# A nanobody against a plasmid stabilization protein

A phenylalanine sat where a strand met a pair of helices rich in lysine and arginine. It marked the binding site on the target, a plasmid stabilization protein from Bacillota, possibly represented here by a single domain. Nothing was measured experimentally; every structure and binding effect was a computational prediction.

Target sequence: MKMEYEIIFSPRARKDFKKIDRETKTKVKEALKGILAVPPKGDIKKLKGFQGRFRLRVGYWRILYSLDRKIGELIVLEILPRKDAYK

Starting nanobody: EVQLVESGGGTVQPGGSLRLSCEVSGTVINIDTMGWDRQAPGKQRELVATISSSGSITYADSVKGRFAISRDKDKNTVYLEMNNLKPEDTAVYYCDVFYFDLVKGRDYLSWGQGTQVTVSS

The two are predicted to dock like this:
Amino acid sequence: MKMEYEIIFSPRARKDFKKIDRETKTKVKEALKGILAVPPKGDIKKLKGFQGRFRLRVGYWRILYSLDRKIGELIVLEILPRKDAYK
Amino acid sequence: EVQLVESGGGTVQPGGSLRLSCEVSGTVINIDTMGWDRQAPGKQRELVATISSSGSITYADSVKGRFAISRDKDKNTVYLEMNNLKPEDTAVYYCDVFYFDLVKGRDYLSWGQGTQVTVSS
Repeated sequence: MKMEYEIIFSPRARKDFKKIDRETKTKVKEALKGILAVPPKGDIKKLKGFQGRFRLRVGYWRILYSLDRKIGELIVLEILPRKDAYK
Repeated sequence: EVQLVESGGGTVQPGGSLRLSCEVSGTVINIDTMGWDRQAPGKQRELVATISSSGSITYADSVKGRFAISRDKDKNTVYLEMNNLKPEDTAVYYCDVFYFDLVKGRDYLSWGQGTQVTVSS
């Protein structure tokens, strides 16, 4: 199986990724693969006002990313915990 | 220009052993972490083992004591020694790498095409 997209981490996403635990890193890697699946899998929302920007929800975490189909790049922009308070 | 070449998969009986290897080629990269994930049909990809550039190792609980990860210091090659294999170990095993491309100045996450491991009862 040959991937059509390269997965790149922005400087912000690199910092986010390195500070999360290894179990969460695995969940993030699986979720990113899901975006590239056919059909795409995951809790994905397109962000209005920004061409090619999306949010993927993974449990307590959100992954902001951009997708450029012309050059085959998925750029992870941020990996953040959800802001909404629920208990 | 990073290429991952996985090998060593196959079919074995329960209790058997296999050794997987993965060579990462690329003359201008700094590898942060190498590892193995696996995916059984219809299931999510799961961690098997990781090894960092500093030598820090992590295993999934399900394989601890049976699998051993190692790397070749002179090559960008990671190995997974799998002993006492069980039917639940049947999966496609993927090598993955998190690395910095020194030419492009960007961090990448890549994985290989996978190698099939089948443990038939």

Numbering ran sequentially along each chain, without an antibody scheme. The nanobody's CDR3 loop lay along the target strand, pairing its backbone with I7 and that phenylalanine, F9, while CDR1, CDR2 and parts of the framework faced the helices. Each variant was made from the best design so far, called the template, and compared with it. All replacements were in the nanobody.

## The margins of the interface

R106K exchanged one positive side chain for another in CDR3, where the arginine had rested on target I8 and formed a salt bridge with target E73. The variant ranked lower and was set aside. It could not be placed reliably on the target, so its contacts were unknown. Arginine's longer reach and flat guanidinium group may have allowed it to serve both partners in a way lysine could not.

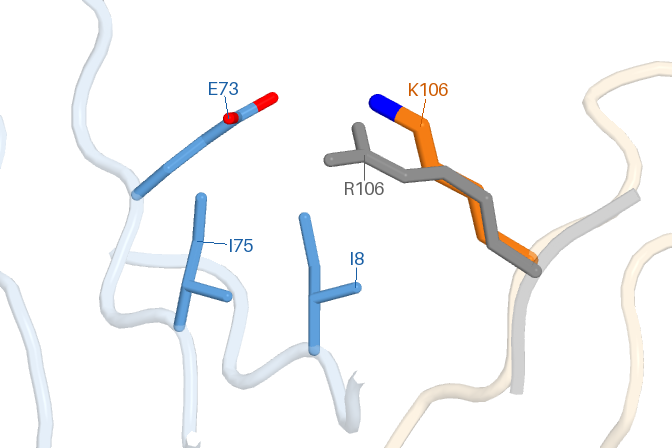
R106K beside target I8, E73 and I75, with the old side chain in gray, the new one in orange and target residues in blue. Throughout, dashed lines are the polar contacts of just the one model drawn; some don't hold up in repeat predictions, and the text doesn't count them.

In CDR2, S56D put a negative charge on a residue that had only grazed target R22. The ranking was essentially unchanged, and the serine stayed. The aspartate found no lasting partner, while nanobody T58 stopped packing on R22 and nanobody R45 was no longer close to the like charge of target K33. Merely being near a basic patch seemed insufficient for an acid to contribute.

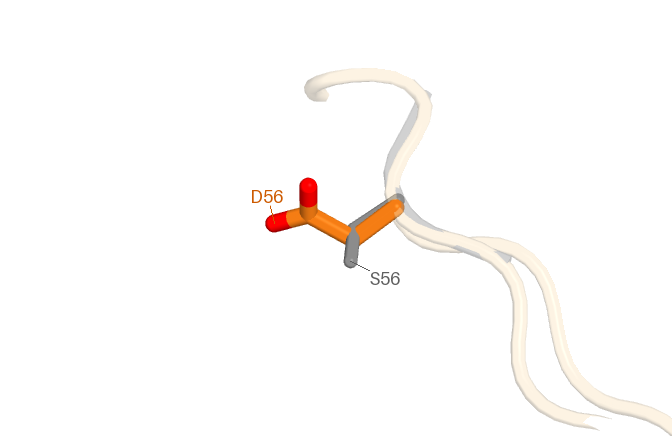
S56D, with the old binder laid onto the new pose and no target residue near enough to draw.

T50E introduced an acid at another CDR2 position, where threonine had made no consistent contact with the target. This was computed to be favorable, and the variant became the template. E50 formed a hydrogen bond with target T26 and a salt bridge with target K29. Glutamate was probably long enough to cross a gap that threonine left open, delivering a complementary charge to the helix.

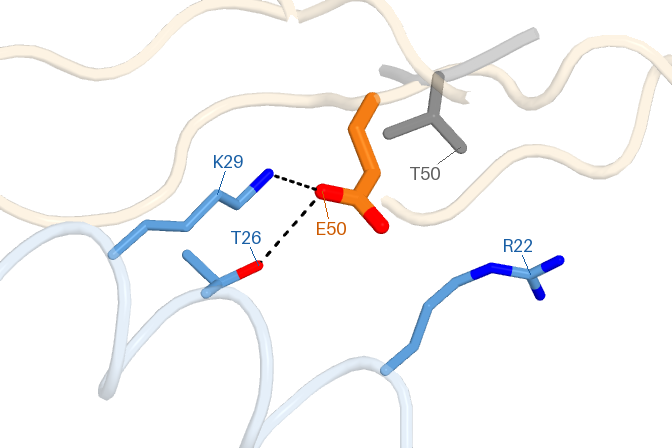
T50E with target R22, T26 and K29.

## CDR3 and the neighboring CDR2 surface

L109A shortened a CDR3 residue whose backbone hydrogen-bonded to target I7 and whose side chain lay against target I7 and K29. A large predicted loss followed, so leucine was kept. Alanine preserved the backbone bond and some contact with I7 but no longer reached K29. Lysine has a hydrocarbon stem that makes a useful packing surface, and leaving it uncovered was a likely cost.

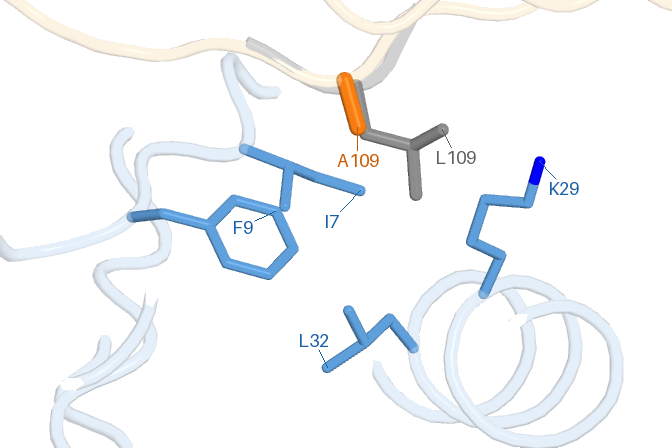
L109A with target I7, F9, K29 and L32.

Nanobody F98, also in CDR3, packed against the target's F9 and F17. F98W enlarged its ring system. The replacement was expected to hurt and was not adopted. Tryptophan touched the same phenylalanines, so the contacts alone did not explain the result; its wider ring may simply have fitted less comfortably.

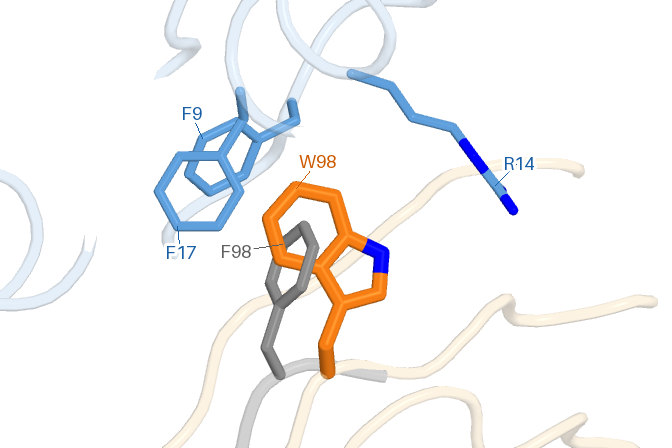
F98W with target F9, R14 and F17.

S52E, T58Q and L109R were introduced together. In CDR2, S52 had no regular target partner and T58 only brushed target R22, whereas L109 held its place against target I7 and K29. The variant ranked far below the template and was dropped. No dependable pose emerged. An arginine beside K29 could have brought repulsion into a packed region, but the effect could not be assigned to any one replacement.

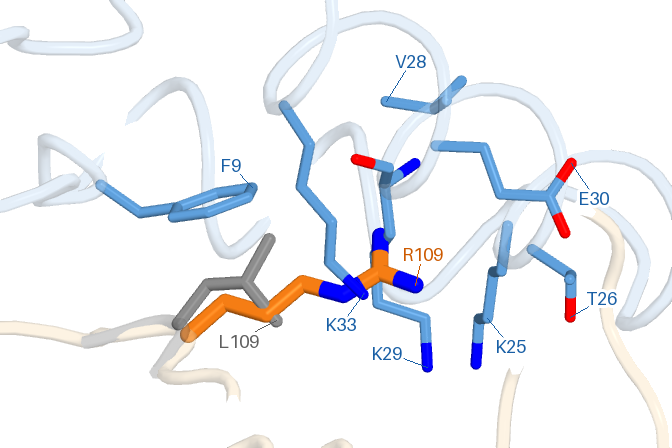
L109R in the variant laid onto the earlier design's pose, near target F9, K25, T26, K29 and K33.

Another variant combined E50M, S56R and T58L in CDR2. E50 had bonded to target T26 and K29, while S56 and T58 lay at the fringe of target R22. The combination was computed to be strongly unfavorable and was discarded. Its position on the target was uncertain. Removing an acid and adding a base opposite a positive surface offered a plausible explanation, though the individual effects remained unresolved.

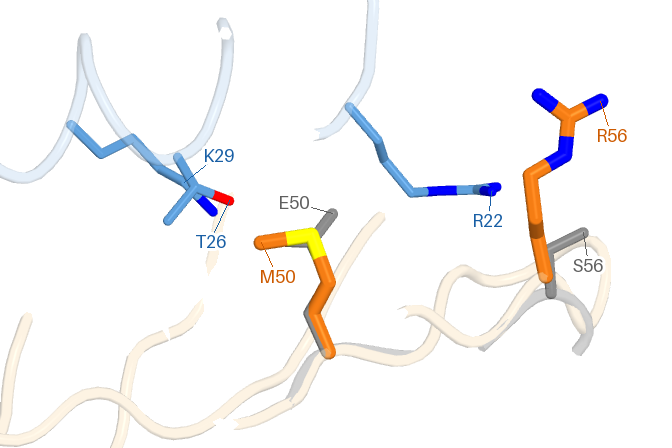
E50M and S56R in the variant laid onto the earlier design's pose, with target R22, T26 and K29.

F98D replaced the ring lying against target F9 and F17 with a short acid. The predicted loss was large, and F98 remained. Aspartate made only marginal contact with F17, and new packing of nanobody D107 on F9 did not compensate. Together with the tryptophan result, this suggested that the patch suited a nonpolar ring of about phenylalanine's size.

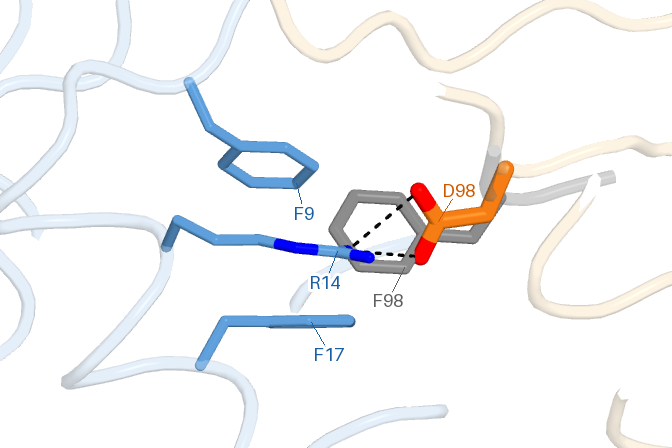
F98D with target F9, R14 and F17.

The CDR3 tyrosine at 108 lay across target E6 and I8. Y108D made this side chain small and negative, which was expected to hurt greatly, leaving the template unchanged. The model could not settle on a binding arrangement. Aspartate would have removed the ring covering I8 while placing a like charge near E6, and both effects may have contributed.

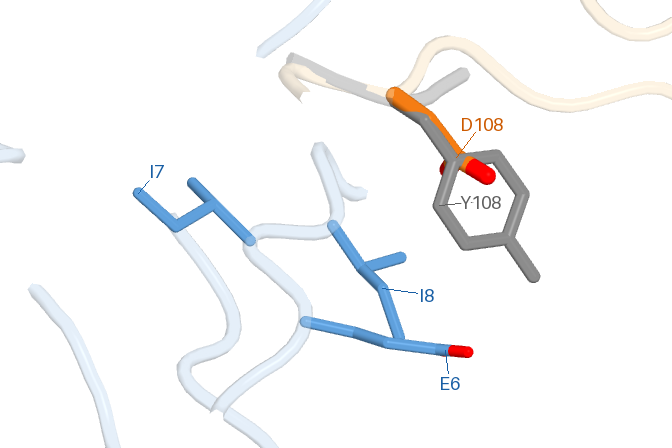
Y108D with target E6, I7 and I8.

F98Y, Y108T and L109F altered much of the CDR3 packing surface at once: the contacts of F98 with target F9 and F17, of Y108 with E6 and I8, and of L109 with I7 and K29. This variant ranked much lower and was not pursued. It yielded no trustworthy pose. An added hydroxyl at 98, a missing ring at 108 or a different shape at 109 could each have disturbed the fit.

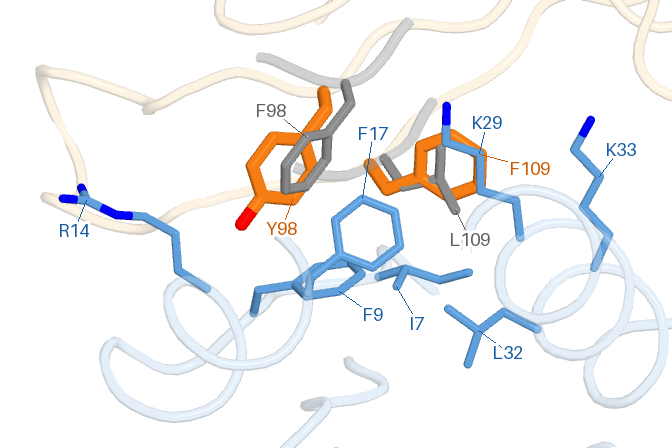
L109F and F98Y among target I7, F9, R14, F17 and K29.

## The face of the basic helices

T58E, D96T and L109Y came next as a set. T58 had skimmed target R22, CDR3 residue D96 formed a salt bridge with target K33 in this template, and L109 contacted target I7 and K29. The result was a predicted loss, and none was carried forward. E58 packed on R22 and paired with its charge, but T96 had no stable partner. Y109 kept the backbone bond and the K29 contact while losing packing on I7. The losses at 96 and 109 may have outweighed the new salt bridge.

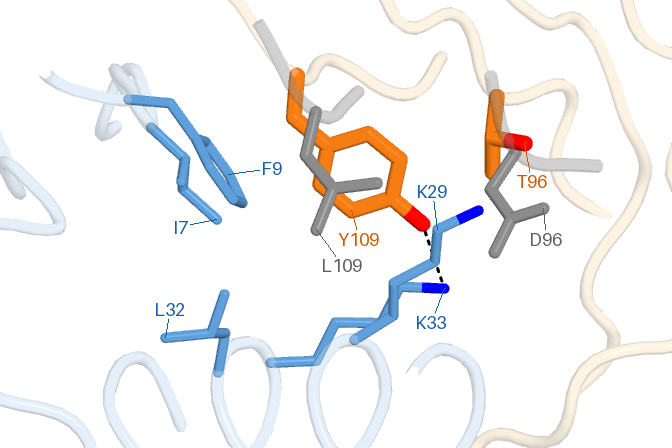
L109Y and D96T with target I7, F9, K29, L32 and K33.

T58Q was then tested alone, lengthening the side chain that scarcely reached target R22. It ranked higher and was incorporated into the template. Glutamine packed against R22, so additional reach was the likely benefit. The earlier combination containing T58Q had therefore probably suffered from S52E, L109R or an interaction among its replacements.

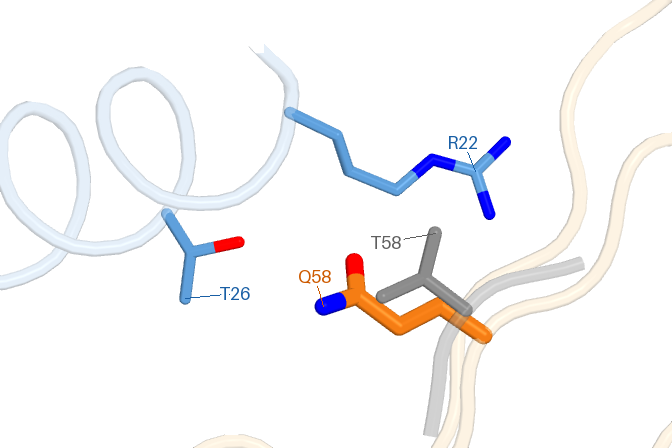
T58Q with target R22 and T26.

D96G removed the side chain that paired with target K33. The computed effect was strongly unfavorable, so the aspartate was retained. Glycine made no persistent target contact, and the salt bridge between nanobody D32 and target K18 also disappeared. D96 may have helped position the whole binder, although glycine's flexibility could also have unsettled the base of CDR3.

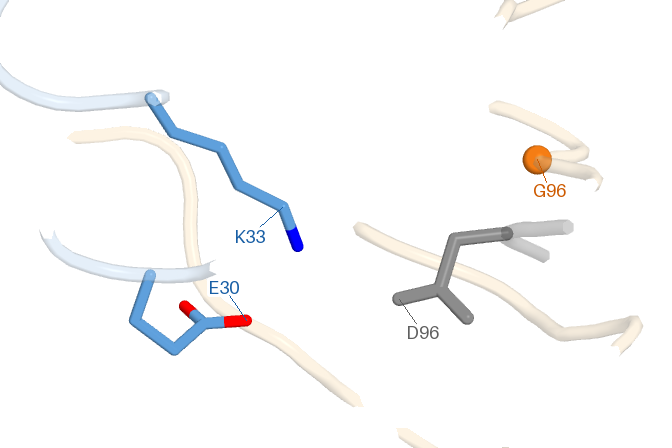
D96G with target E30 and K33.

I57F placed an aromatic ring in CDR2 where isoleucine had been in slight contact with target R22. No appreciable change was predicted, and I57 was kept. Phenylalanine did not engage the target consistently, suggesting that extra bulk had little to pack against here.

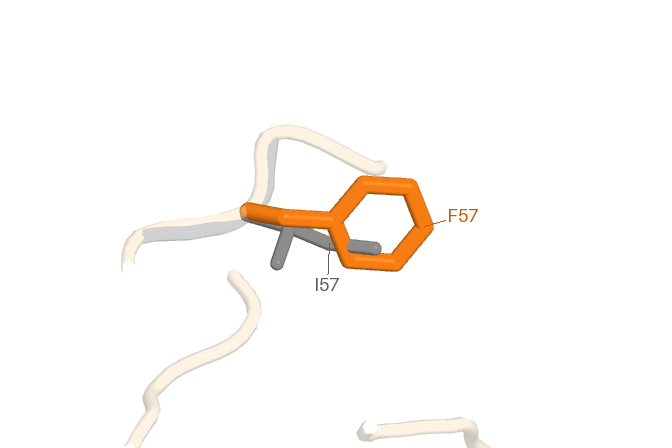
I57F, with the old binder laid onto the new pose and no target residue within drawing range.

Q58D, D101S and L109Y were made together. Q58 had packed on target R22, D101 in CDR3 had no steady partner, and L109 still lay against target I7 and K29. The combination was expected to help and became the new template.

D58 formed a salt bridge with R22, and S101 remained without a partner. Y109 kept the backbone bond to I7 and packed on target I7, F9 and K29. Target R14 exchanged its contacts with nanobody D107 for a salt bridge with D32 and a hydrogen bond with T33, both in CDR1. Framework residue D37 also paired with K29. Broader packing and better charge pairing were plausible causes, but no single replacement could be credited, particularly as L109Y had also appeared in a lower-ranking variant.

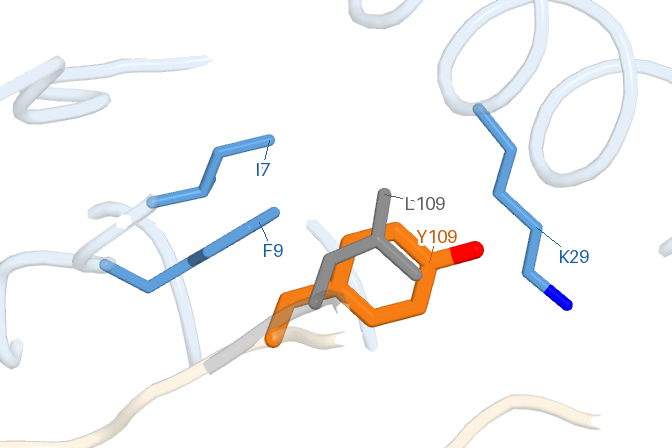
L109Y with target I7, F9 and K29.

D58T, Y59N and D96L changed two acids and a CDR2 tyrosine. D58 had formed a salt bridge with target R22, Y59 had lightly touched that arginine, and D96 was now paired with target K29. A large loss was predicted, and the template stood. T58 hydrogen-bonded to R22, but N59 and L96 made no sustained contacts. The binder shifted, breaking the CDR1 bonds to target R14 and K18. New contacts from nanobody D37 to K33, E50 to K29 and F100 to R14 did not make up the difference. The outcome was consistent with a need for acid at 96, without isolating it.

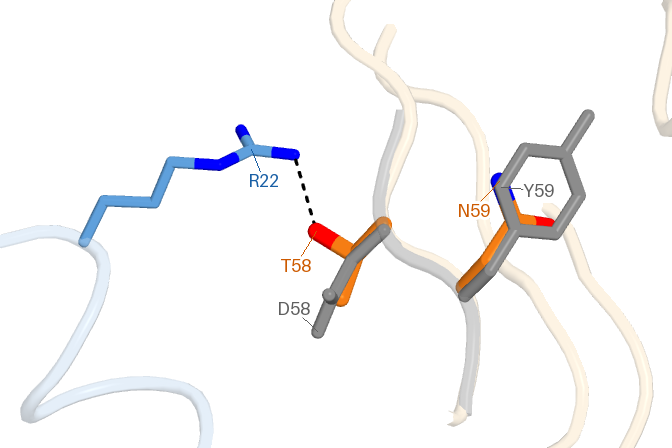
D58T and Y59N beside target R22, with the old binder laid onto the new pose.

## CDR1 and the exposed side of the strand

D32E lengthened the CDR1 acid that bridged target R14 and K18. The variant ranked about level with the template, which kept D32. Glutamate preserved both salt bridges, although nanobody T33 lost its bond to R14 and Y109 its packing on target I7. These flexible basic side chains apparently accommodated either length of acid.

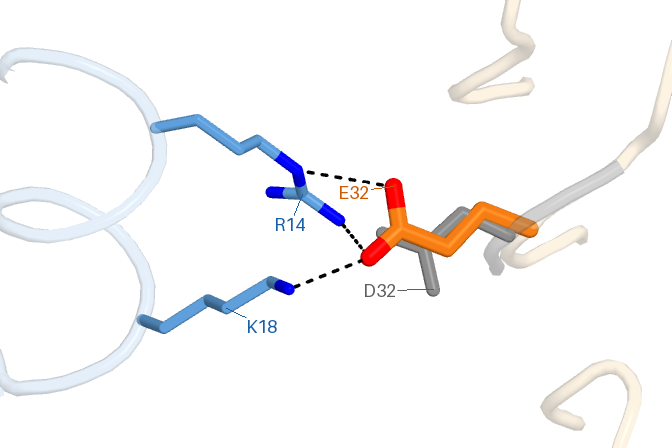
D32E with target R14 and K18.

Y108F removed the hydroxyl from the ring lying over target E6 and I8. The computed effect was neutral, and tyrosine was retained. Phenylalanine covered the same residues; elsewhere, nanobody K104 gained a salt bridge with E6 and Y109 ceased packing on target I7. The hydroxyl thus appeared dispensable.

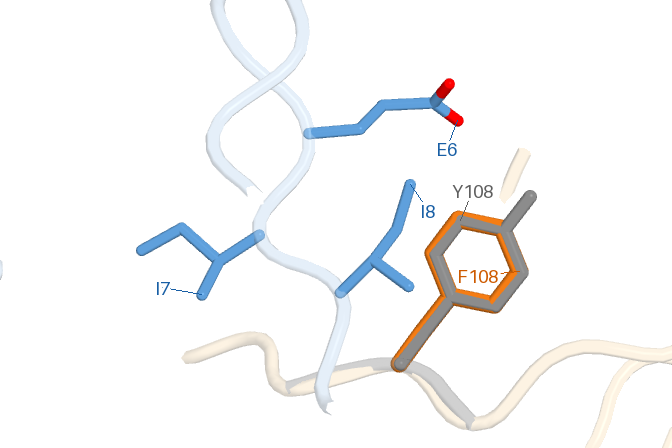
Y108F with target E6, I7 and I8.

Y108G took away the entire side chain covering target E6 and I8. This was computed to be unfavorable and was not kept. Glycine only grazed target I7 and I8. Considered alongside the aspartate and phenylalanine variants, it pointed to the ring as the useful feature, though a looser backbone may also have mattered.

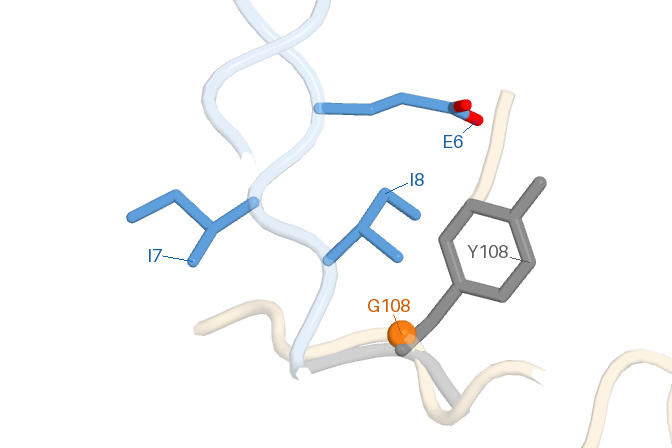
Y108G with target E6, I7 and I8.

## The interface as a whole

The best design carried T50E, T58D (by way of glutamine), D101S and L109Y. It ranked far above the starting nanobody, and its interface was predicted with confidence.

Final nanobody: EVQLVESGGGTVQPGGSLRLSCEVSGTVINIDTMGWDRQAPGKQRELVAEISSSGSIDYADSVKGRFAISRDKDKNTVYLEMNNLKPEDTAVYYCDVFYFSLVKGRDYYSWGQGTQVTVSS

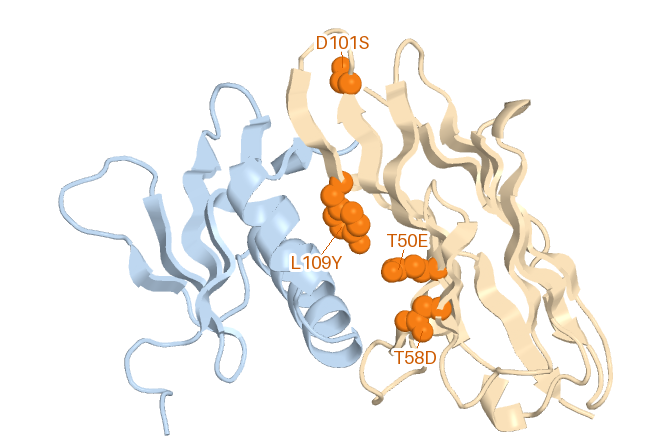
The final complex, with the target in pale blue, the nanobody in pale orange and side chains differing from the start as orange spheres.

Along the target strand, the predictions favored backbone pairing from nanobody positions 107 and 109, surrounded by well-fitted side chains. These were phenylalanine at 98 against target F9 and F17, an aromatic ring at 108 over E6 and I8, and a bulky residue, leucine or tyrosine, at 109 against I7 and K29. Arginine was preferred to lysine at 106, beside target I8 and E73.

Along the helices, the predictions favored acids that reached a basic partner. In the final model, nanobody D32 met target R14 and K18, D58 met R22, E50 had moved to K25, and D37 and D96 shared K29. The support was clearest at 50 and 96, where single replacements tested the acid; at 58, neutral glutamine had also improved on threonine.

The predictions argued against shrinking the side chains at 98, 108 or 109, enlarging 98 to tryptophan, placing aspartate at 98 or 108, and removing the acid at 96. Added charge at 56 or bulk at 57, where the new side chains did not engage the target, offered no expected gain.